The target is a putative beta-lactamase-inhibitor-like PepSY-like domain-containing protein from Cellulophaga.

Target sequence, possibly a single domain: MLYAAIESKQDLPGKKILESFEIKFPEALYATWTLKNNTIWEASFLWEKKEHTALFSSGGQWIETHSYLPLGTVPMVVQKKFNKDYPRNQVKHIFILRKPEGVFYEFLIRLGNKQYKVRYNSNGEMKEQLFV

Starting minibinder: SIVDLRKLPVIGSNGKILNIYIVLEESDEVYTIEGVAIFIKMLMREINKFVKSKKLREKVRKEIIEILADMLGMDAKELEKAYNSN

A model of the two together, with the target as the first chain:
């Protein structure tokens, strides 16, 4: 297995994290690991011919997975609600976010000179808006 | 079990030293020049979050190509060509 890690300390992801990763994403390739906030490991990797980012706790628990979502593949109920909420925006990217509690859709948008992330559940309910 | 481990220190945009570790563990995986070029592209995308100077990015990329070519017994010029032709 070939992987990388980017770290200011001389730490690599522990065995529990690597094992959980391999179970969750069988045959994943080319992971690059970074440590976020001293407690969360992030992997950027290739799986099923697509790029993904996944977060793991230090104990090896899967937290979430982000993937780019092709334009036009967002559920209609989410797309309609987004268009109503943000009628004059520039969508830079759309992501699918997979968590233990469910699936969410994130829009990275520009409004003027500022960037925002807006998150919807699969029913079109807005759950979060964050300045980026 | 780890077969090879390489360390490349890099100065990030915040002035702190970041260590890039490249790890080869035992596996039945066959590494191709095209596949490793993809790995380098994904790795550089992560590095570029911390390294903003275009000149430093180019230096780091070339060093990573040399490291991976040496680790995997590949021709560095062929690997660089594959990286640039995607």

All structures and binding outcomes here come from prediction rather than measurement.

Problem: If p.Gly35Trp were the only difference from the incumbent, the best binder so far, would predicted binding remain the same?

Solution: No, it is predicted to decrease. Gly35, in the binder's first helix, only grazes target Tyr30. Tryptophan reaches target Leu2, Leu29 and Tyr30, and binder Met42 also meets Tyr30. Added contact need not mean a better fit, and the large ring may crowd this spot.

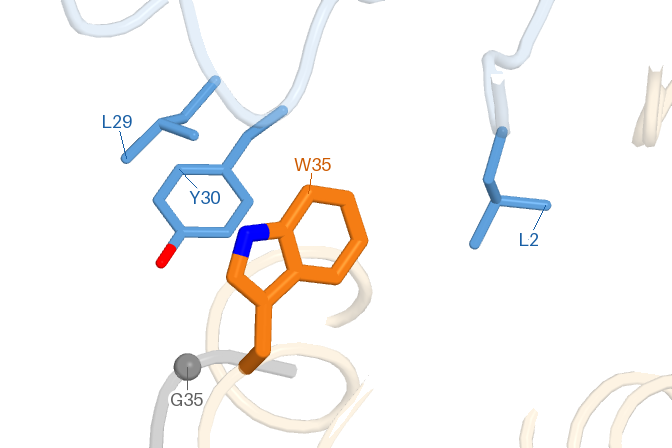
The p.Gly35Trp change near target Leu2, Leu29 and Tyr30, with the old residue gray, the new orange and the target blue. These views use one predicted model apiece and draw its polar contacts as dashes; the text follows the consensus of the predictions, so the two can differ.

Problem: Determine whether predicted binding rises after p.Gly35Glu.

Solution: No, it falls. Glutamate also just brushes target Tyr30. Binder Met42 gains Tyr30 but loses target Glu51, and binder Tyr31 loses its hydrogen bond to the backbone of target Met1. Since aromatic and acidic replacements both fare worse, glycine's smallness probably matters, and Gly35 stays.

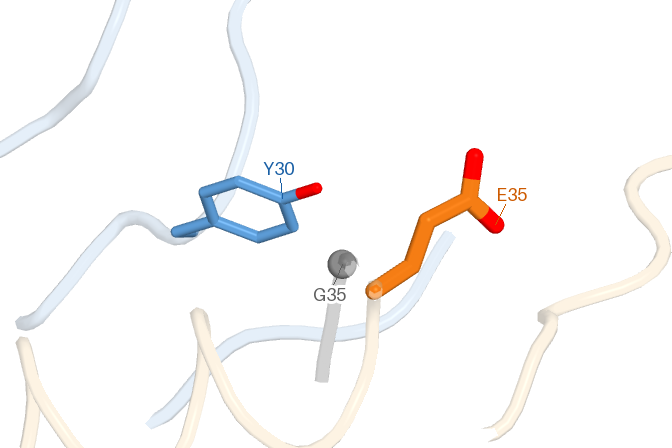
The p.Gly35Glu change beside target Tyr30.

Problem: Does p.Glu46Asp together with p.Leu68Lys tend to improve or spoil modelled binding?

Solution: The pair spoils it badly, leaving no reliable placement on the target. In the incumbent, Glu46 in the first helix lies against target Thr32 and Ser44 and hydrogen-bonds to Ser44, while Leu68 in the second helix covers target Leu2. Aspartate may be too short for that bond, and lysine brings charge to a greasy contact. Either could be responsible.

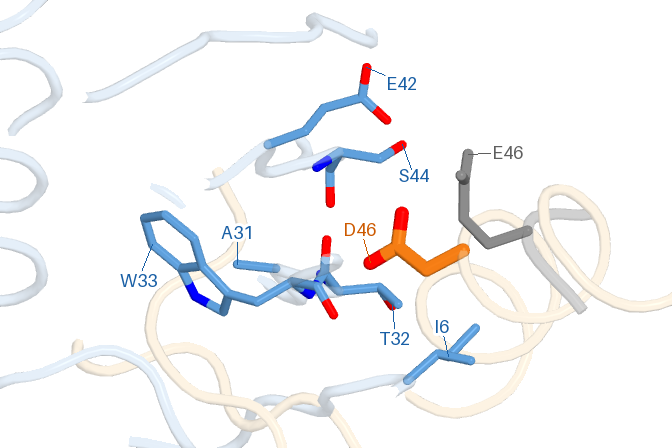
The p.Glu46Asp change, laid onto the incumbent's pose, near target Thr32, Glu42 and Ser44.

Problem: Would p.Ser27Glu with p.Ile38Tyr make the binder better?

Solution: Probably, yes: predicted binding improves, and this variant becomes the incumbent. In the first helix, Ile38 hardly reaches target Tyr30, whereas Tyr38 rests against target Leu46 and Glu51 and hydrogen-bonds to Glu51. Binder Met42 gives up Leu46. In the loop, Glu27 has no lasting target contact, and the hydrogen bonds from binder residues 27 and 31 to the backbone of target Met1 give way to one from binder Glu29. Neither change can take the credit alone.

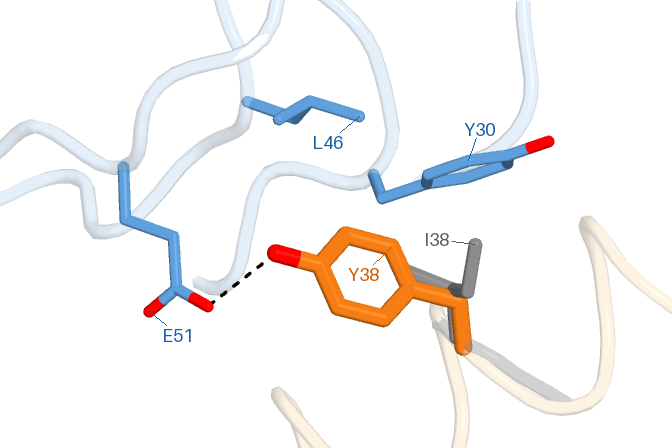
The p.Ile38Tyr change among target Tyr30, Leu46 and Glu51.

Problem: State how p.Val36Ile alters the modelled interaction with the target.

Solution: The interaction is enhanced, and Ile36 joins the incumbent. Valine at this first-helix position skims target Tyr30, and isoleucine skims Leu2 as well. Binder Leu24 now settles against Leu2, although binder Tyr31 loses its hydrogen bond to that residue's backbone. The extra carbon may tighten the hydrophobic cluster around Leu2.

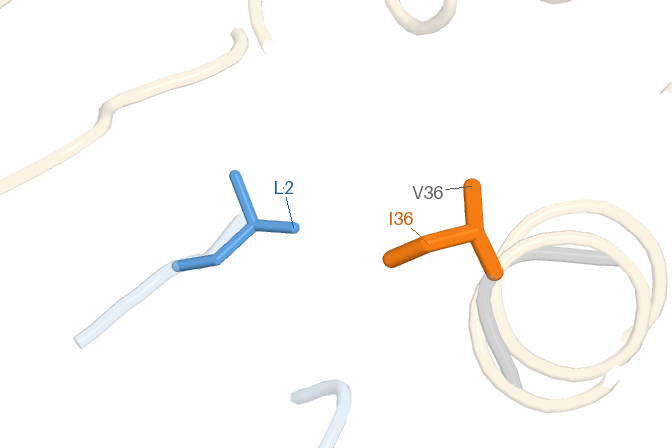
The p.Val36Ile change near target Leu2.

Problem: Would the p.Ile17Pro variant be preferred over the incumbent for engaging the target?

Solution: Yes, it is predicted to bind better and becomes the incumbent. Both residues, in the binder's second strand, make only glancing contact with target Ser8, so the contacts do not explain the gain. Proline might stiffen the backbone in a useful shape.

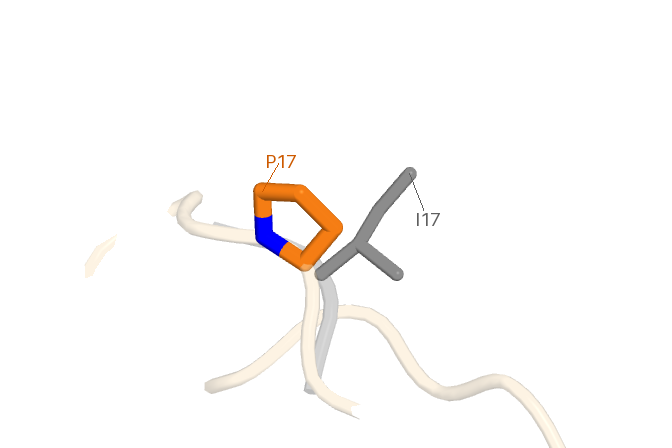
The p.Ile17Pro change, with no target residue near enough to draw.

Problem: If p.Phe39Ile were the only difference from the incumbent, would predicted binding remain the same?

Solution: No, it would drop sharply, with no dependable bound arrangement. From the first helix, Phe39 spreads across target Leu2, Tyr3, Ala4 and Tyr30. Isoleucine is hydrophobic too, but it is smaller and branched, and probably cannot fill the space of a flat ring.

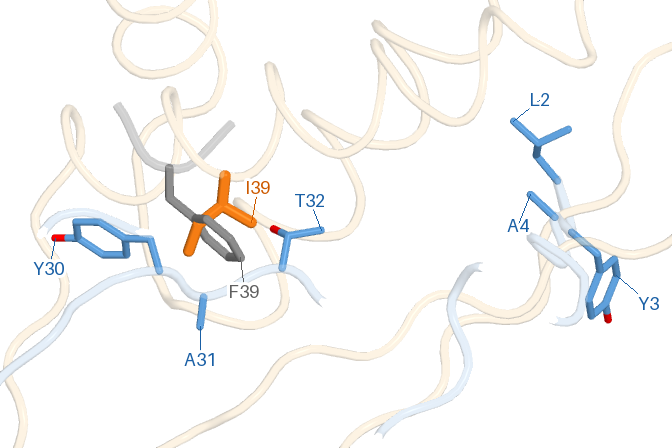
The p.Phe39Ile change near target Leu2, Tyr3, Ala4 and Tyr30.

Problem: Determine whether predicted binding rises after p.Leu5Glu and p.Ile20Phe together.

Solution: No, it falls steeply, and the binder's position becomes uncertain. Leu5 in the first strand only brushes target Leu12, as Ile20 in the second does target Ala5. Such light contacts explain little. The new charge or the added bulk might disturb the binder's own fold, but the two effects cannot be separated.

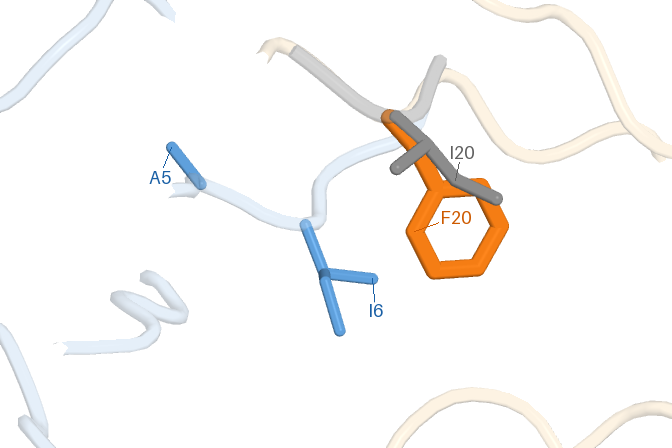
The p.Ile20Phe change beside target Ala5 and Ile6.

Problem: Does p.Leu5Met with p.Val30Glu tend to improve or spoil modelled binding?

Solution: It seems to do neither, so the incumbent stands. Methionine keeps leucine's hydrophobic character and its faint contact with target Leu12. Binder position 30, in a loop, has no persistent target contact as valine or glutamate, which may be why a charge is tolerated there.

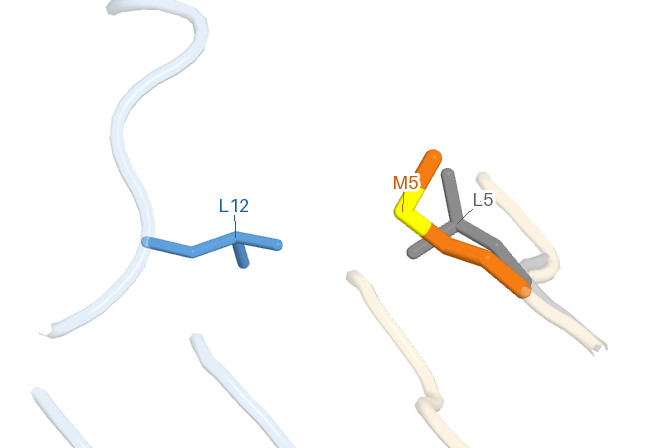
The p.Leu5Met change near target Leu12.

Problem: Would p.Ile47Leu make the binder better?

Solution: Probably not; predicted binding looks about unchanged, and Ile47 stays. Either isomer reaches from the first helix to target Ile6, and in the variant binder Leu43 touches Ile6 too. This contact apparently accepts either branching pattern.

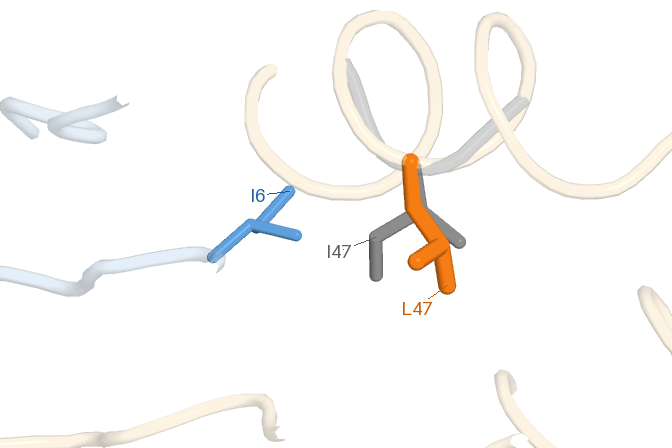
The p.Ile47Leu change against target Ile6.

Problem: State how p.Glu25Gln alters the modelled interaction with the target.

Solution: It leaves the interaction essentially unaltered, and Glu25 stays. In the second strand, both residues form a backbone hydrogen bond with target Met1 and lie against target Tyr3. Neither contact requires a negative charge, which plausibly lets the similarly sized amide serve as well.

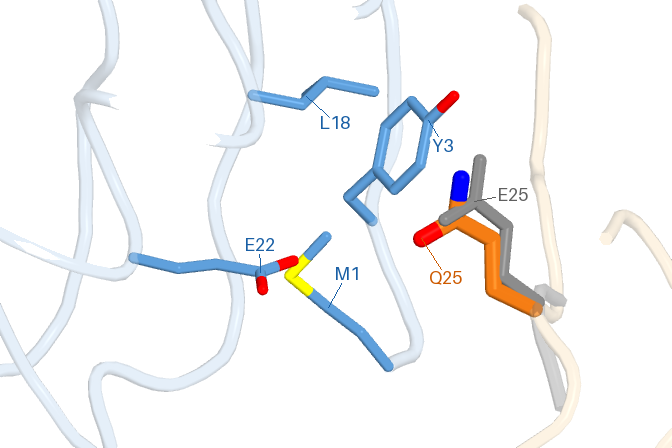
The p.Glu25Gln change near target Met1 and Tyr3.

Problem: Would the p.Tyr38Ile variant be preferred over the incumbent for engaging the target?

Solution: No; neither is predicted to bind better, so Tyr38 stays. Restoring isoleucine keeps contact with target Tyr30 but gives up Leu46 and Glu51, hydrogen bond included. Binder Met42 regains Leu46 and binder Glu29 bonds to the backbone of target Met1, perhaps compensating. Tyrosine is dispensable in this background, which cautions against crediting it with the earlier paired gain.

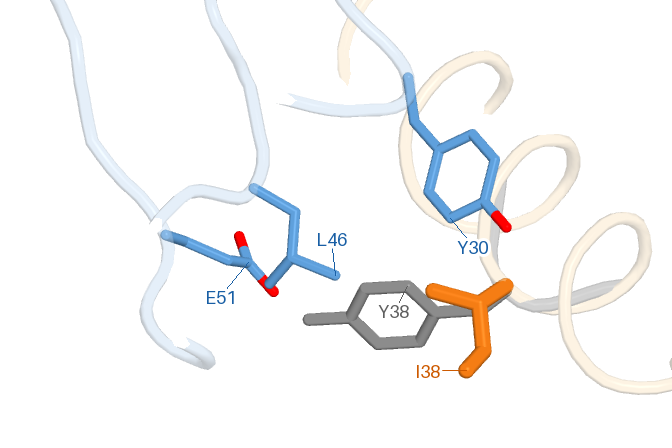
The p.Tyr38Ile change among target Tyr30, Leu46 and Glu51.

Problem: If p.Leu43Asn were the only difference from the incumbent, would predicted binding remain the same?

Solution: No, it would decrease greatly. Leu43, in the first helix, nestles against target Ala4 and Thr32, while asparagine offers only a hydrogen bond to Thr32. Binder Leu18 gains target Ile6, binder Met42 trades target Glu51 for Ser44, and binder Glu46 no longer lies against Ser44. Binder Lys49 also nears the like charge of target Lys36. The new bond seems a poor substitute for nonpolar packing.

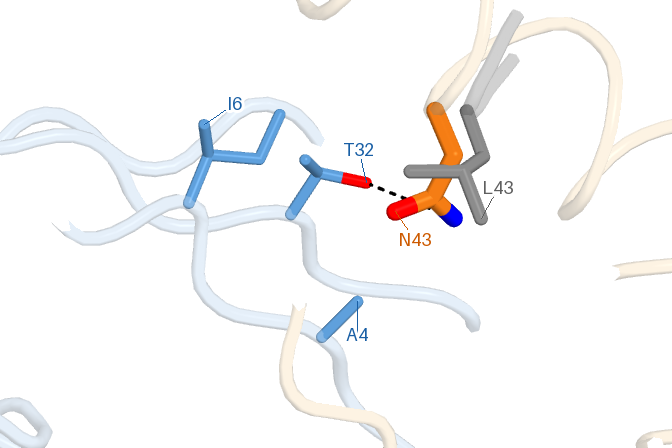
The p.Leu43Asn change near target Ala4, Ile6 and Thr32.

Problem: Determine whether predicted binding rises after p.Lys7Gln and p.Leu18Tyr together.

Solution: No, it falls. In the first strand, Gln7 loses lysine's slight contact with target Gln10. In the second, Leu18 skims target Ile6, Glu7 and Ser8, whereas Tyr18 sits firmly on Ile6, joined by binder Leu43. These contacts do not account for the decline, and it cannot be assigned to either change.

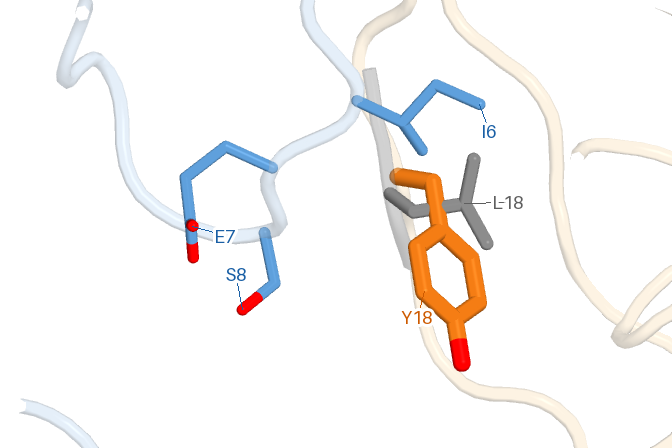
The p.Leu18Tyr change beside target Ile6, Glu7 and Ser8.

Problem: Does p.Glu26Asp tend to improve or spoil modelled binding?

Solution: It seems to do neither, and Glu26 stays. This binder loop residue only grazes target Met1 in either form. Shortening it while keeping its charge presumably disturbs little.

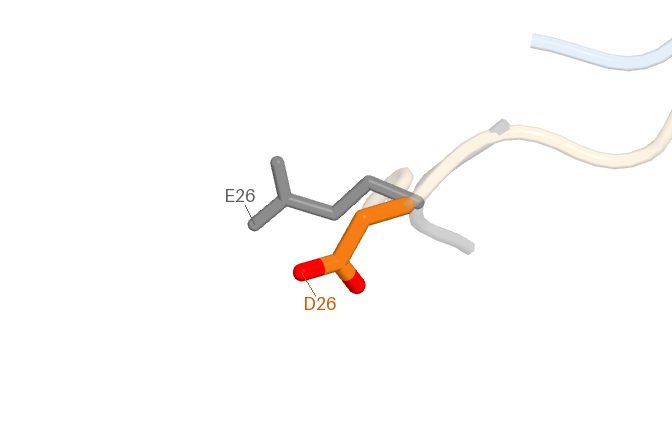
The p.Glu26Asp change, with no target residue close enough to show.

Problem: Would p.Asn19Pro make the binder better?

Solution: Probably not; it looks far worse, with no trustworthy complex predicted. Asn19, in the second strand, pairs backbone to backbone with target Glu7. Proline lacks an amide hydrogen and restricts backbone shape, so it likely disrupts the pairing. Position 17, where proline helps, makes no such bond.

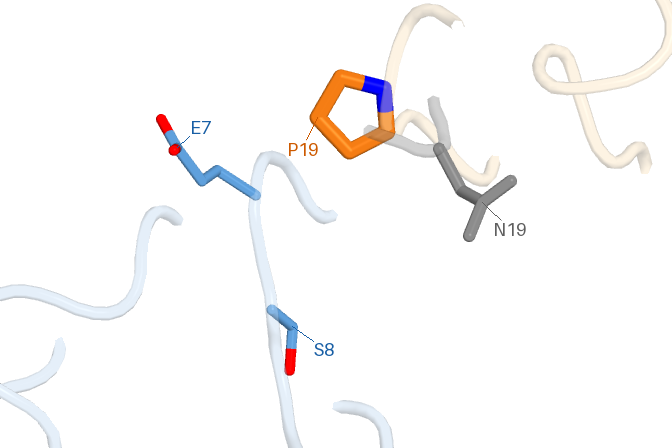
The p.Asn19Pro change near target Glu7 and Ser8.

Problem: State how p.Glu46Arg with p.Lys59Glu alters the modelled interaction with the target.

Solution: The interaction is greatly diminished, and no convincing placement emerges. Binder Glu46 sits near the like-charged target Glu42, so arginine might seem attractive, but it could sacrifice the fit against target Thr32 and Ser44. Lys59, in the second helix, has no regular target contact, though reversing its charge could affect the fold. Both variants that replace Glu46 fare badly, which suggests that it matters, but each carries a second change.

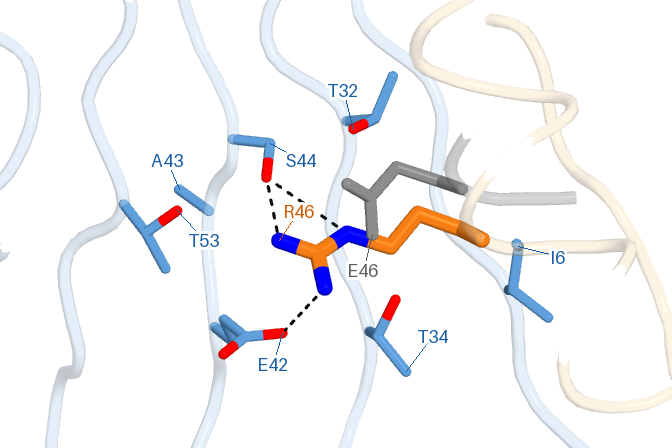
The p.Glu46Arg change among target Thr32, Glu42 and Ser44.

Problem: Would a variant with p.Tyr31Leu and p.Leu68Arg be preferred over the incumbent for engaging the target?

Solution: No, the incumbent is predicted to bind far better, and the variant cannot be placed with confidence. Binder Tyr31, in a loop, and Leu68, in the second helix, both rest on target Leu2. Losing the ring or adding a charge could break up that cluster. Lysine and arginine at position 68 each accompany a large loss, but neither is tested alone.

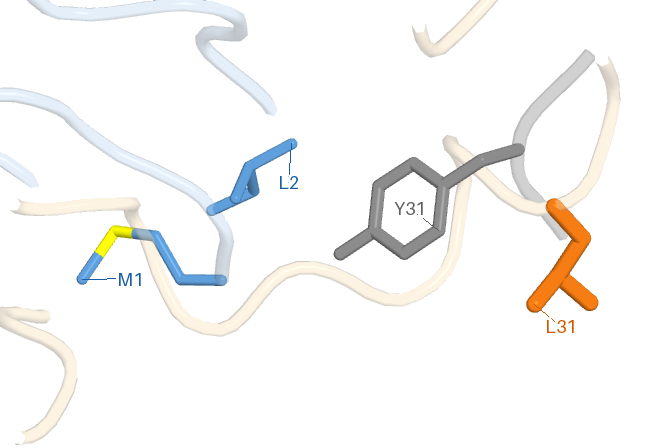
The p.Tyr31Leu change, laid onto the incumbent's pose, near target Met1 and Leu2.

The best design overall carries p.Ile17Pro, p.Ser27Glu, p.Val36Ile and p.Ile38Tyr. It is predicted to bind far better than the start, through a confidently modelled interface.

Its sequence is: SIVDLRKLPVIGSNGKPLNIYIVLEEEDEVYTIEGIAYFIKMLMREINKFVKSKKLREKVRKEIIEILADMLGMDAKELEKAYNSN

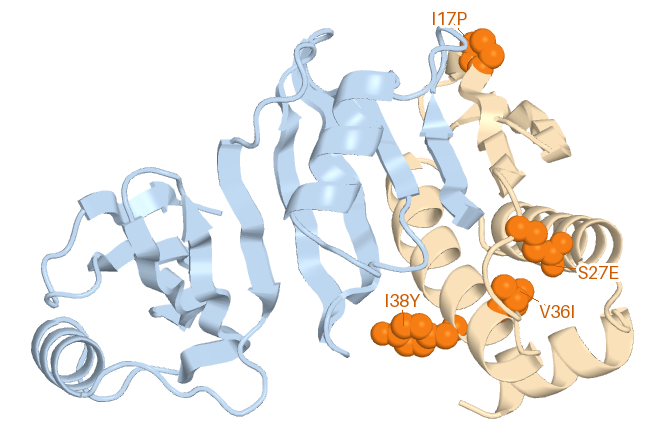
The whole final complex, with the target pale blue, the binder pale orange and side chains that differ from the start as orange spheres.

The predictions favor a binder that pairs a strand with the target's first strand. Binder Asn19, Tyr21, Val23 and Glu25 make backbone hydrogen bonds with target Glu7, Ala5, Tyr3 and Met1, respectively, while Tyr21 and Val23 also cover target Leu12. Proline is favored at position 17, outside this pairing, and disfavored at 19, within it.

Alongside the strand, the predictions favor well-fitted hydrophobic side chains. Binder Leu24, Tyr31, Phe39 and Leu68 surround target Leu2, helped by isoleucine at 36. The clearest preferences are for the ring of Phe39 and for nonpolar Leu43 over target Ala4 and Thr32. Target Ile6 is covered by binder Phe50 and by either isoleucine or leucine at 47.

Among polar contacts, the favored design keeps binder Glu46 bonded to target Ser44 and a salt bridge from binder Arg45 to target Glu51, though neither is tested alone. Binder positions 25, 26 and 38 tolerate the alternatives tried. The predictions argue against bulk or charge in place of Gly35, a smaller branched residue at 39, a polar one at 43 and, less certainly, a positive charge at 68.